Tuning a nanobody against a Cellvibrio antitoxin protein

The target is an antitoxin Xre-like helix-turn-helix domain-containing protein from Cellvibrio: MSLLAATIKQQSSSAFTPEHARAALQWLHKMSGADYWNLAVEEQAELLGGIPKRTYHEWKRRALAGEAVELSRDTLERLSLLLGIAKALQIIAPAERAELAYRWFTTPNQNPVFQGLSPKDYAIARGSIEALYTVRRYYDAARG

The starting binder is a nanobody (VHH) of 112 residues: EVQLVESGGGLVQAGGSLRLSCVASGINFGDNYFAWYRQPPGNERDWVATIGKRRTNYADSVKGRFTVSRDNAKNTLYLQMNSLEPEDTATYYCWDFRREIWGQGTLVTVSS

The predicted pose of the binder on its target:
């Protein structure tokens, strides 16, 4: 137990191994549910770098089956950024309003940097990894 | 070789309407995100509206008066501007989010 828990806790701070990639894909699948980020499959694939839908379905199937998944450095870095964003949002959200941590990522944000989009749609619209860094830095600054 | 070219600007009296076009060349329009911005004389560029695959978003100052639409077959983005006010006077630009490129702009002058 404790090794896997420690591994998951470290995902926001360093590079992933193939075992971390599987766990991160399982995490993203859970976070894509209706009670969390409510992400369509194509939105998930776009956040990971515009991955073809069939390829992304195969990655998810293998990860959910407990199989190792080999991902590019770009995809791994994008997963790390998404984990970091989720962690930052959970830190910012009031303890009694934890659901806000999920809504803020997918609700239109009034900050001019997002140009009328939610942070999620902004990242998808730009498609670049720099857009994910912009979202991460925005929430890091909001933590104060 | 990717270019965005705006057209349709001109002089119009307050209360009037204009329809701007932005034609993209050298790319497939696809489901990419685009935006309209405007730059009033002597001011910074201001966001006007954003259009994605299924959603549009508008700045509060233009909600209900402006409508963005797209024709992917023609690689063309449109901005329909109704109930124009002198404060709408600006050079209007389209913006491609993914490629981070601007068009050259088209001037809209609204006289009182």
């Amino acid at each position: 137990m404790s090794l896997l828990a420690a591994t998951i806790k470290q995902q926001s701070s360093s590079a992933f191994t193939p075992e971390h990639a599987r766990a991160a894909l399982q995490w993203l699948h859970k976070m894509s549910g209706a009670d969390y980020w409510n992400l369509a499959v194509e939105e998930q694939a776009e956040l990971l770098g515009g991955i073809p839908k069939r390829t992304y379905h195969e990655w998810k199937r293998r990860a959910l089956a407990g199989e190792a998944v080999e991902l590019s450095r770009d995809t791994l870095e994008r997963l790390s950024l998404l984990l970091g964003i989720a962690k930052a949002l959970q830190i910012i959200a009031p303890a009694e309003r934890a659901e806000l941590a999920y809504r803020w990522f997918t609700t239109p944000n009034q900050n001019p940097v997002f140009q009328g989009l939610s942070p999620k749609d902004y990242a998808i619209a730009r498609g670049s990894i720099e857009a994910l860094y912009t979202v991460r830095r925005y929430y890091d600054a909001a933590r104060g | 070789e990717v270019q965005l070219v705006e057209s349709g600007g001109g002089l119009v009296q307050a209360g009037g309407s204009l329809r701007l076009s932005c034609v993209a060349s050298g790319i497939n329009f696809g489901d990419n995100y685009f935006a309209w911005y405007r730059q009033p004389p002597g001011n910074e560029r201001d966001w006007v509206a954003t259009i994605g695959k299924r959603r549009t978003n508008y700045a509060d100052s233009v909600k209900g008066r402006f409508t963005v639409s797209r024709d992917n077959a023609k690689n063309t983005l449109y901005l329909q501007m109704n109930s124009l006010e002198p404060e709408d006077t600006a050079t209007y630009y389209c913006w491609d989010f993914r490629r981070e490129i601007w068009g050259q702009g088209t001037l809209v002058t609204v006289s009182s």

The site on the target combines loop and helix. Loops contribute P108, the stretch of Q115, G116, L117 and S118, and G127, while helices supply E46, D121, I124, A125 and R126. All structures and binding outcomes here come from computation rather than measurement.

Each candidate is made from the current lead, the best design so far, and compared with it. That role begins with the starting nanobody, which has no reliable predicted pose on the target. Mutations are always in the binder, and numbering runs sequentially along each chain instead of following an antibody scheme.

1. Y33→N, in CDR1, is predicted to be deleterious. It trades a large aromatic side chain for a short polar amide. Neither version of the nanobody is placed on the target with confidence, so no particular contact can be blamed, and the starting design remains the current lead.

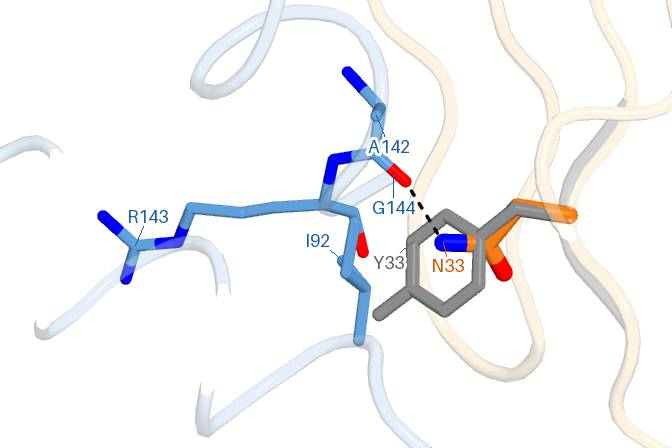
Y33→N with the old binder laid onto the new pose, showing the old side chain in gray, the new one in orange, and target residues I92, A142, R143 and G144 in blue. In every panel, a dashed line is a polar contact in that particular model; the text counts only contacts that most of the models share.

2. Y33→A is computed to be unfavorable. Alanine cuts the same CDR1 side chain back to a methyl group, removing both ring and hydroxyl. The pose is still uncertain, which leaves open whether size or hydrogen bonding is the issue.

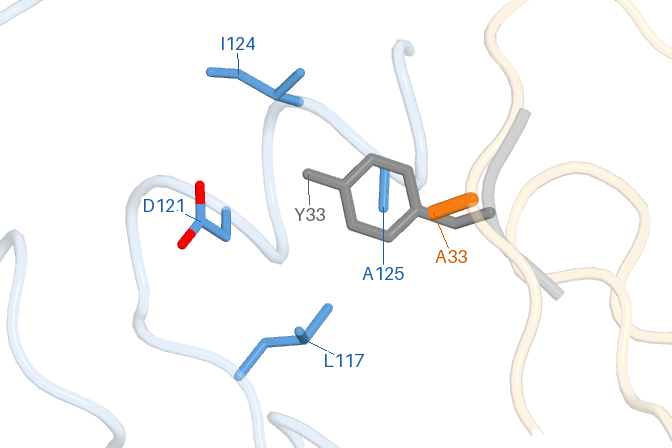
Y33→A, with target residues L117, D121, I124 and A125.

3. The mutation Y33→F is predicted to be harmful. Phenylalanine keeps the ring and lacks only the hydroxyl, so the result suggests that the hydroxyl has a job of its own. Without a dependable pose, this comparison cannot identify a partner for it.

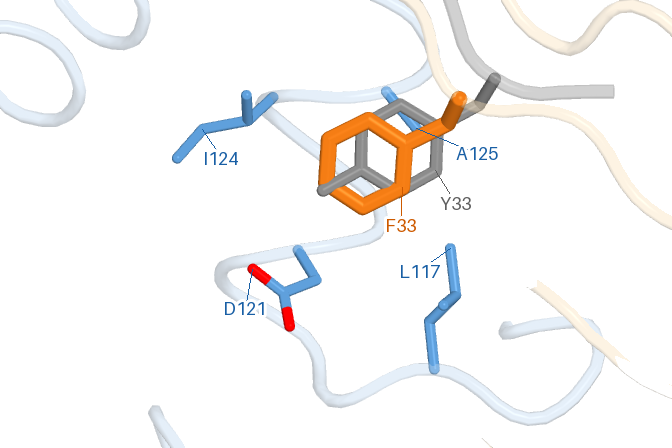
Y33→F, shown alongside target residues L117, D121, I124 and A125.

4. In CDR2, T50→D is computed to be unfavorable. A neutral, branched side chain gives way to a carboxylate, which is generally costly to take out of water. That could matter here, but the binding geometry is unresolved both before and after, and the binder keeps T50.

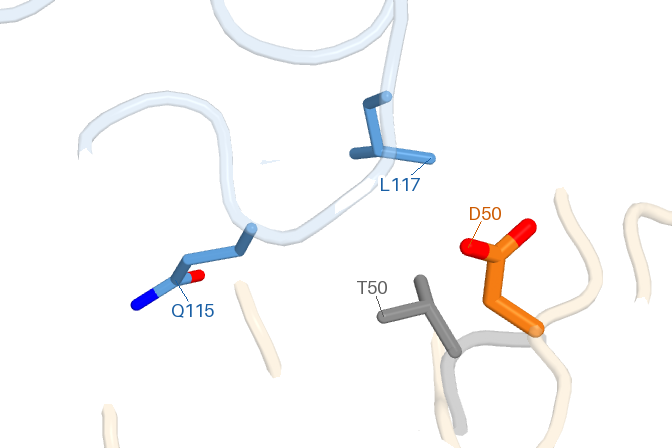
T50→D, with target residues Q115 and L117.

5. Y33→K is predicted to be deleterious. Lysine gives this CDR1 position length and a positive charge in place of a flat, rigid ring. The nanobody still finds no convincing position on the target, so contacts cannot explain the result.

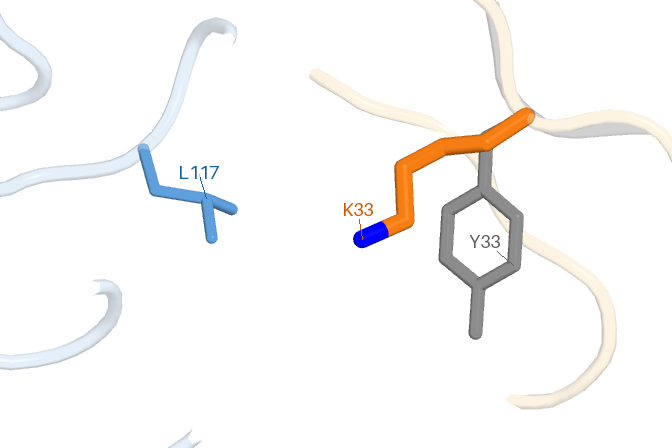
Y33→K and target residue L117, with the old binder laid onto the new pose.

6. R98→Q, in CDR3, is predicted to be harmful. Glutamine can still form hydrogen bonds, but it is shorter than arginine and uncharged. With no trustworthy model of either complex, lost reach and lost charge are both possible causes.

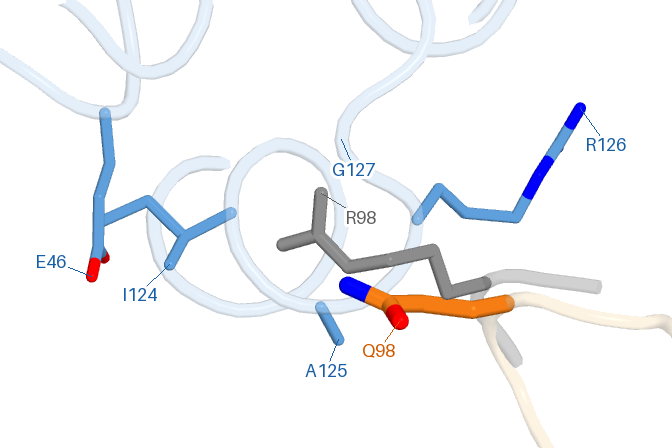
R98→Q, with target residues E46, I124, A125, R126 and G127.

7. The CDR2 pair T50→E/R55→K is computed to be unfavorable. It adds an acid at one position and exchanges one basic side chain for another at the second. The pose stays unsettled, and because the mutations arrive together, neither can be singled out. Both are dropped.

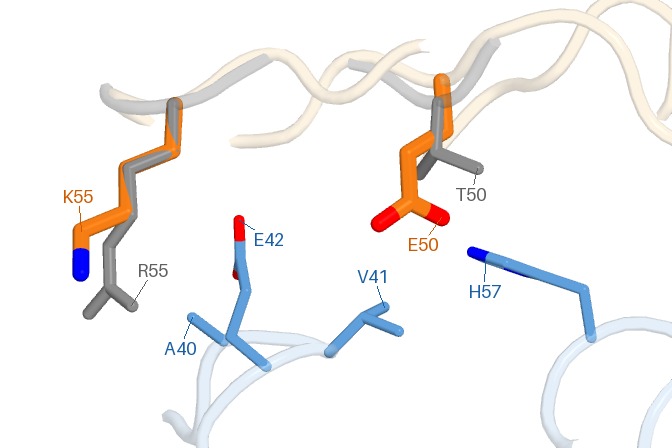
T50→E/R55→K and target residues A40, V41, E42 and H57, with the old binder laid onto the new pose.

8. Reversing a CDR3 charge with R98→D is predicted to be deleterious. Aspartate is short and negative where arginine is long and positive. Together with the glutamine result, this suggests that something about arginine is useful here, although there are no reliable contacts to say what.

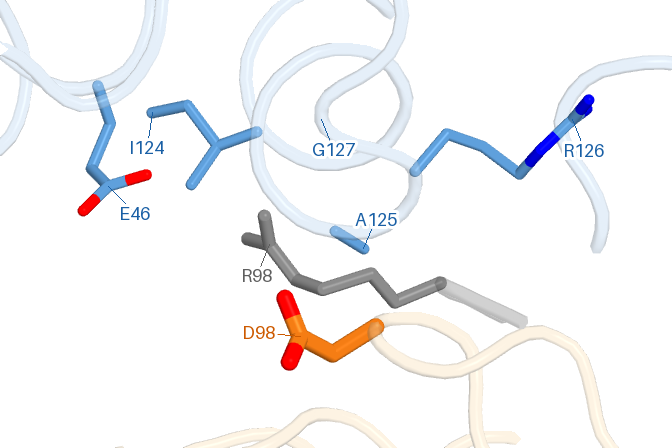
R98→D, shown with target residues E46, I124, A125, R126 and G127.

9. F97→R is predicted to be harmful. This CDR3 position goes from a hydrophobic ring to a flexible, charged side chain. The loss of nonpolar surface is a plausible cause, but neither complex is modelled firmly enough to check it.

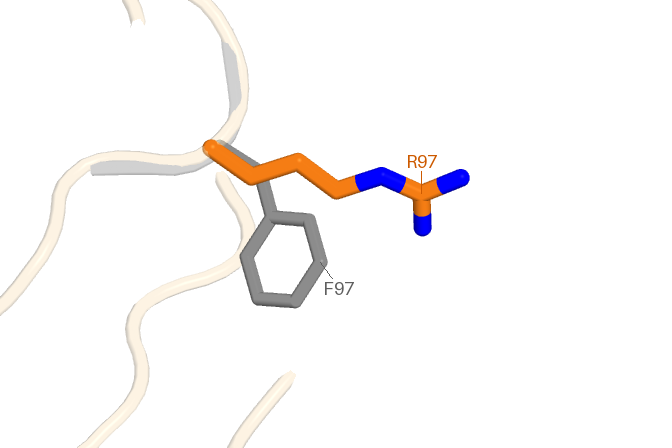
F97→R with the old binder laid onto the new pose, where no target residue is near enough to draw.

10. R98→Y is computed to be unfavorable. Tyrosine is bulky and can donate a hydrogen bond, yet those properties apparently do not substitute for arginine in CDR3. The placement on the target remains doubtful, and the starting sequence is still the current lead.

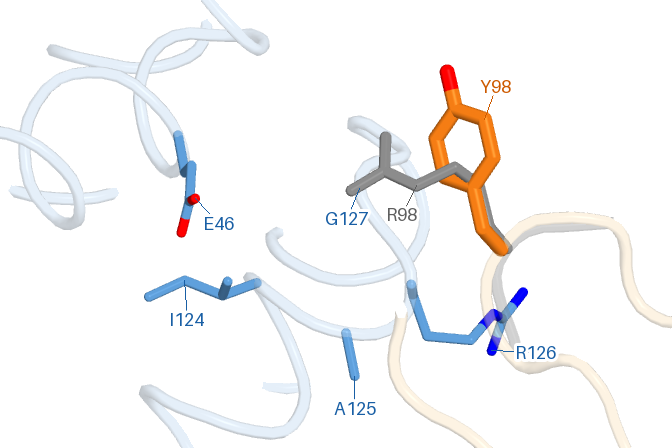
R98→Y, with target residues E46, I124, A125, R126 and G127.

11. K53→R, in CDR2, is predicted to be beneficial. The nanobody now takes up a confident pose, in which its R53 forms a salt bridge with the target's E46. Lysine carries the same charge, so charge alone is an unlikely explanation. Arginine's longer reach and flat guanidinium group may simply meet the carboxylate better. This candidate becomes the current lead.

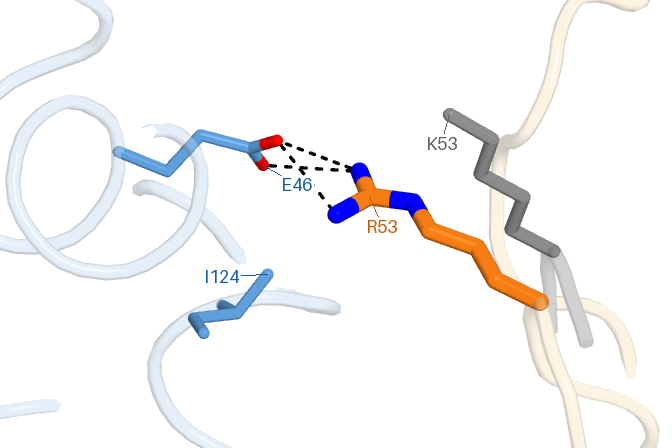
K53→R, with target residues E46 and I124.

12. Reversing a CDR1 charge with D31→K is computed to be favorable. The binder's D31 sits close to the target's E46, putting like charges side by side, whereas K31 makes no consistent contact with the target. The gain therefore seems to come from relieving repulsion, a reminder that a mutation can help without adding a contact. K31 is carried forward with R53.

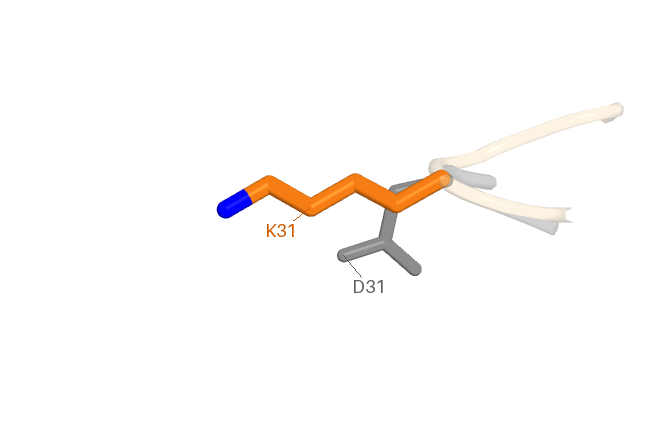
D31→K, with no target residue close enough to be drawn.

13. Y33→G is predicted to be strongly deleterious. In the current lead, this CDR1 tyrosine rests against the target's L117, D121 and A125 and hydrogen bonds to D121. Glycine has no side chain to do either job, and the pose becomes uncertain again. The tyrosine appears to be an anchor spanning the target's loop and helix. A need for both ring and hydroxyl would also fit the earlier results with asparagine, alanine, phenylalanine and lysine. Y33 stays.

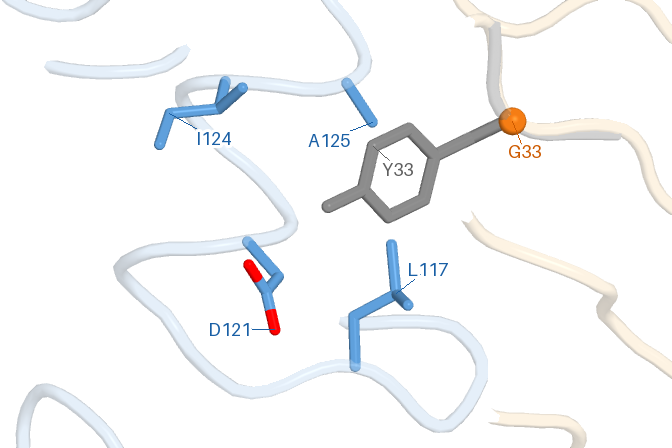
Y33→G and target residues L117, D121, I124 and A125, with the variant laid onto the earlier design's pose.

14. In CDR2, R55→Y is predicted to be strongly beneficial. The arginine only leans on the target's P108. Tyrosine keeps that contact, extends the packing to L117 and D121, and forms hydrogen bonds with D121 and the backbone of S118. A rigid ring with a polar tip probably suits this patch because it can cover proline and leucine while reaching the polar groups beside them. The binder's Y33 and Y55 now both engage the target's L117 and D121, and Y55 joins the current lead.

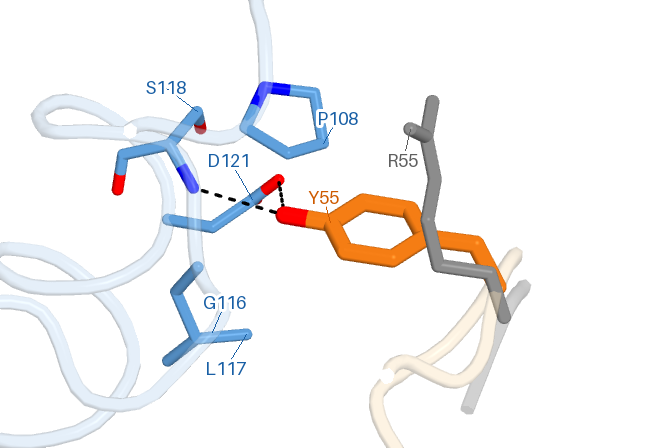
R55→Y, with target residues P108, G116, L117, S118 and D121.

15. Y33→N/N57→S, spanning CDR1 and CDR2, is computed to be highly unfavorable. Before the change, the binder's Y33 lies against the target's L117, D121 and A125 and hydrogen bonds to D121, while its N57 touches the target's G116 and hydrogen bonds to that backbone. Afterward, no pose can be trusted. Earlier results make the loss of tyrosine a natural suspect, but serine is not tested alone and may contribute. Neither mutation is kept.

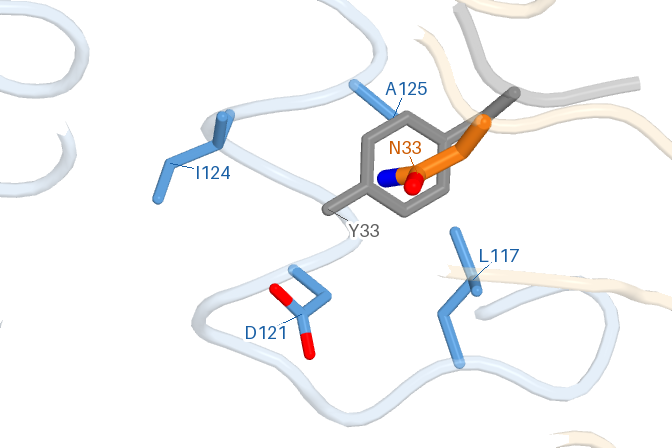
Y33→N, shown with target residues L117, D121, I124 and A125.

16. F97→L, in CDR3, is predicted to be very harmful. Phenylalanine fits against the target's Q115, L117 and A125, and leucine keeps Q115 and A125 but no longer reaches L117. Elsewhere, the binder's Y33 loses its packing and hydrogen bond with the target's D121, and R53 loses its salt bridge to the target's E46. New interactions do not make up the difference: binder residues Y55 and W95 hydrogen bond to the target's G116 backbone and Q115 respectively, and the binder's R98 pairs with E46. The ring may hold the whole interface in register, and the current lead retains it.

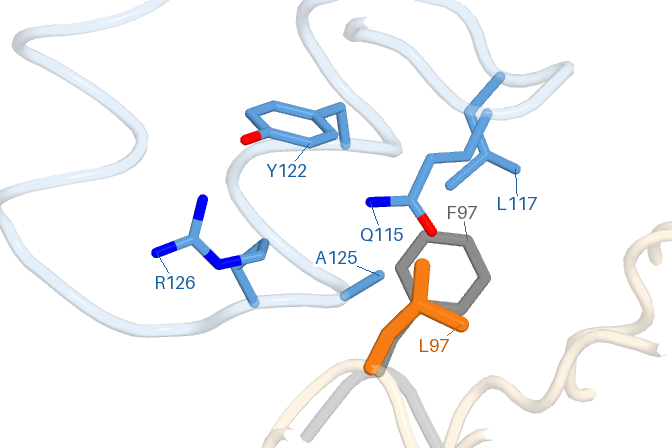
F97→L, with target residues Q115, L117, Y122, A125 and R126.

17. The CDR2 pair G52→A/N57→T is predicted to be helpful. The binder's G52 has no lasting contact with the target, and alanine only grazes the target's L117. Threonine preserves asparagine's packing and backbone hydrogen bond at the target's G116 and adds contact with P108. Farther away, the binder's Y33 now meets the target's I124, and its E100 settles against the target's R126. Small additions of nonpolar surface may make the fit snugger, though neither mutation can take the credit alone. Both enter the current lead.

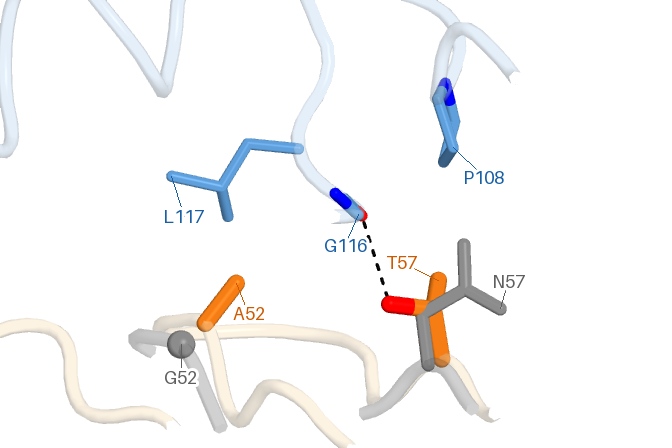
G52→A/N57→T, with target residues P108, G116 and L117.

18. Y55→K, in CDR2, is computed to be highly unfavorable. Lysine makes no steady contact, giving up tyrosine's packing against the target's P108, L117 and D121 and its hydrogen bonds to D121 and the S118 backbone. The binder's T57 also parts from P108. Its R98 loses a hydrogen bond to the target's A125 backbone and replaces R53 as the partner of the target's E46. With arginine and lysine both trailing far behind tyrosine, a flexible cation seems a poor match for this patch. Y55 stays.

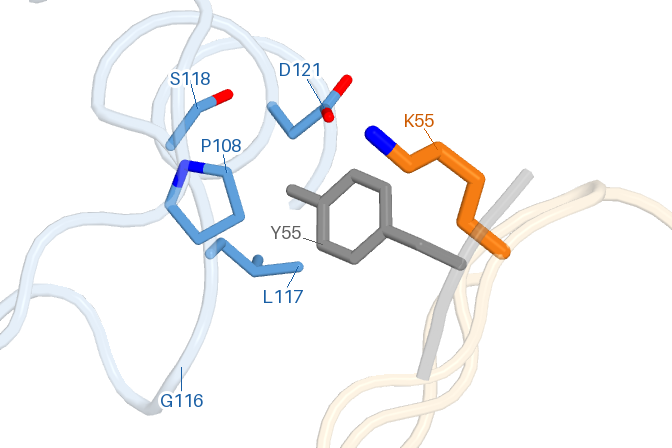
Y55→K, with target residues P108, G116, L117, S118 and D121.

The best design overall is candidate 17, which carries D31→K/G52→A/K53→R/R55→Y/N57→T. It has a confidently modelled interface and is predicted to bind far better than the starting nanobody.

Its sequence is: EVQLVESGGGLVQAGGSLRLSCVASGINFGKNYFAWYRQPPGNERDWVATIARRYTTYADSVKGRFTVSRDNAKNTLYLQMNSLEPEDTATYYCWDFRREIWGQGTLVTVSS

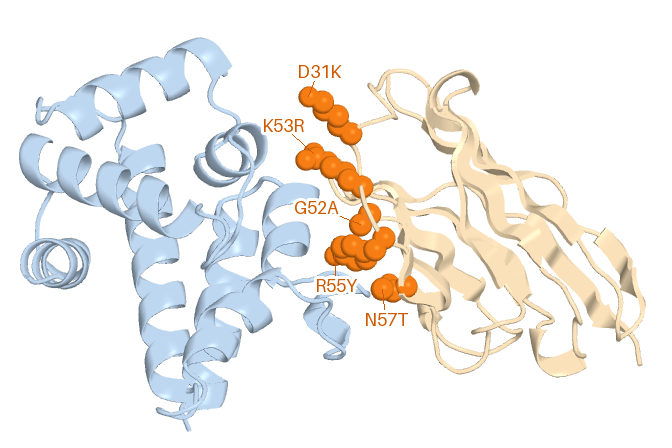
The whole final complex, with the target in pale blue, the binder in pale orange, and the side chains that differ from the start as orange spheres.

So what does this target want from a binder? Above all, the predictions favor aromatic side chains gathered around the target's L117. Tyrosines at binder positions 33 and 55 cover that leucine and hydrogen bond to the target's D121, while phenylalanine at 97 spans the target's Q115, L117 and A125.

Around this core, the favored design grips the target's backbone. The binder's W47 and T50 hydrogen bond to the main chain of the target's Q115, a residue that framework Y37 also engages. Threonine at 57, favored together with alanine at 52, bonds to the main chain of the target's G116, and arginine at 98 does the same at I124 and A125. Charges are complementary too: the predictions prefer arginine at 53 opposite the target's E46, and lysine over aspartate at 31. The binder's E100 pairs with the target's R126, although, like Y37 and W47, it is never tested by mutation.

The predictions argue against an acid near the target's E46, aspartate at binder position 50, a flexible cation at 55, and the replacements tried for Y33, F97 and R98. Even conservative swaps deserve caution in the aromatic core, where phenylalanine at 33 and leucine at 97 are both predicted to be harmful.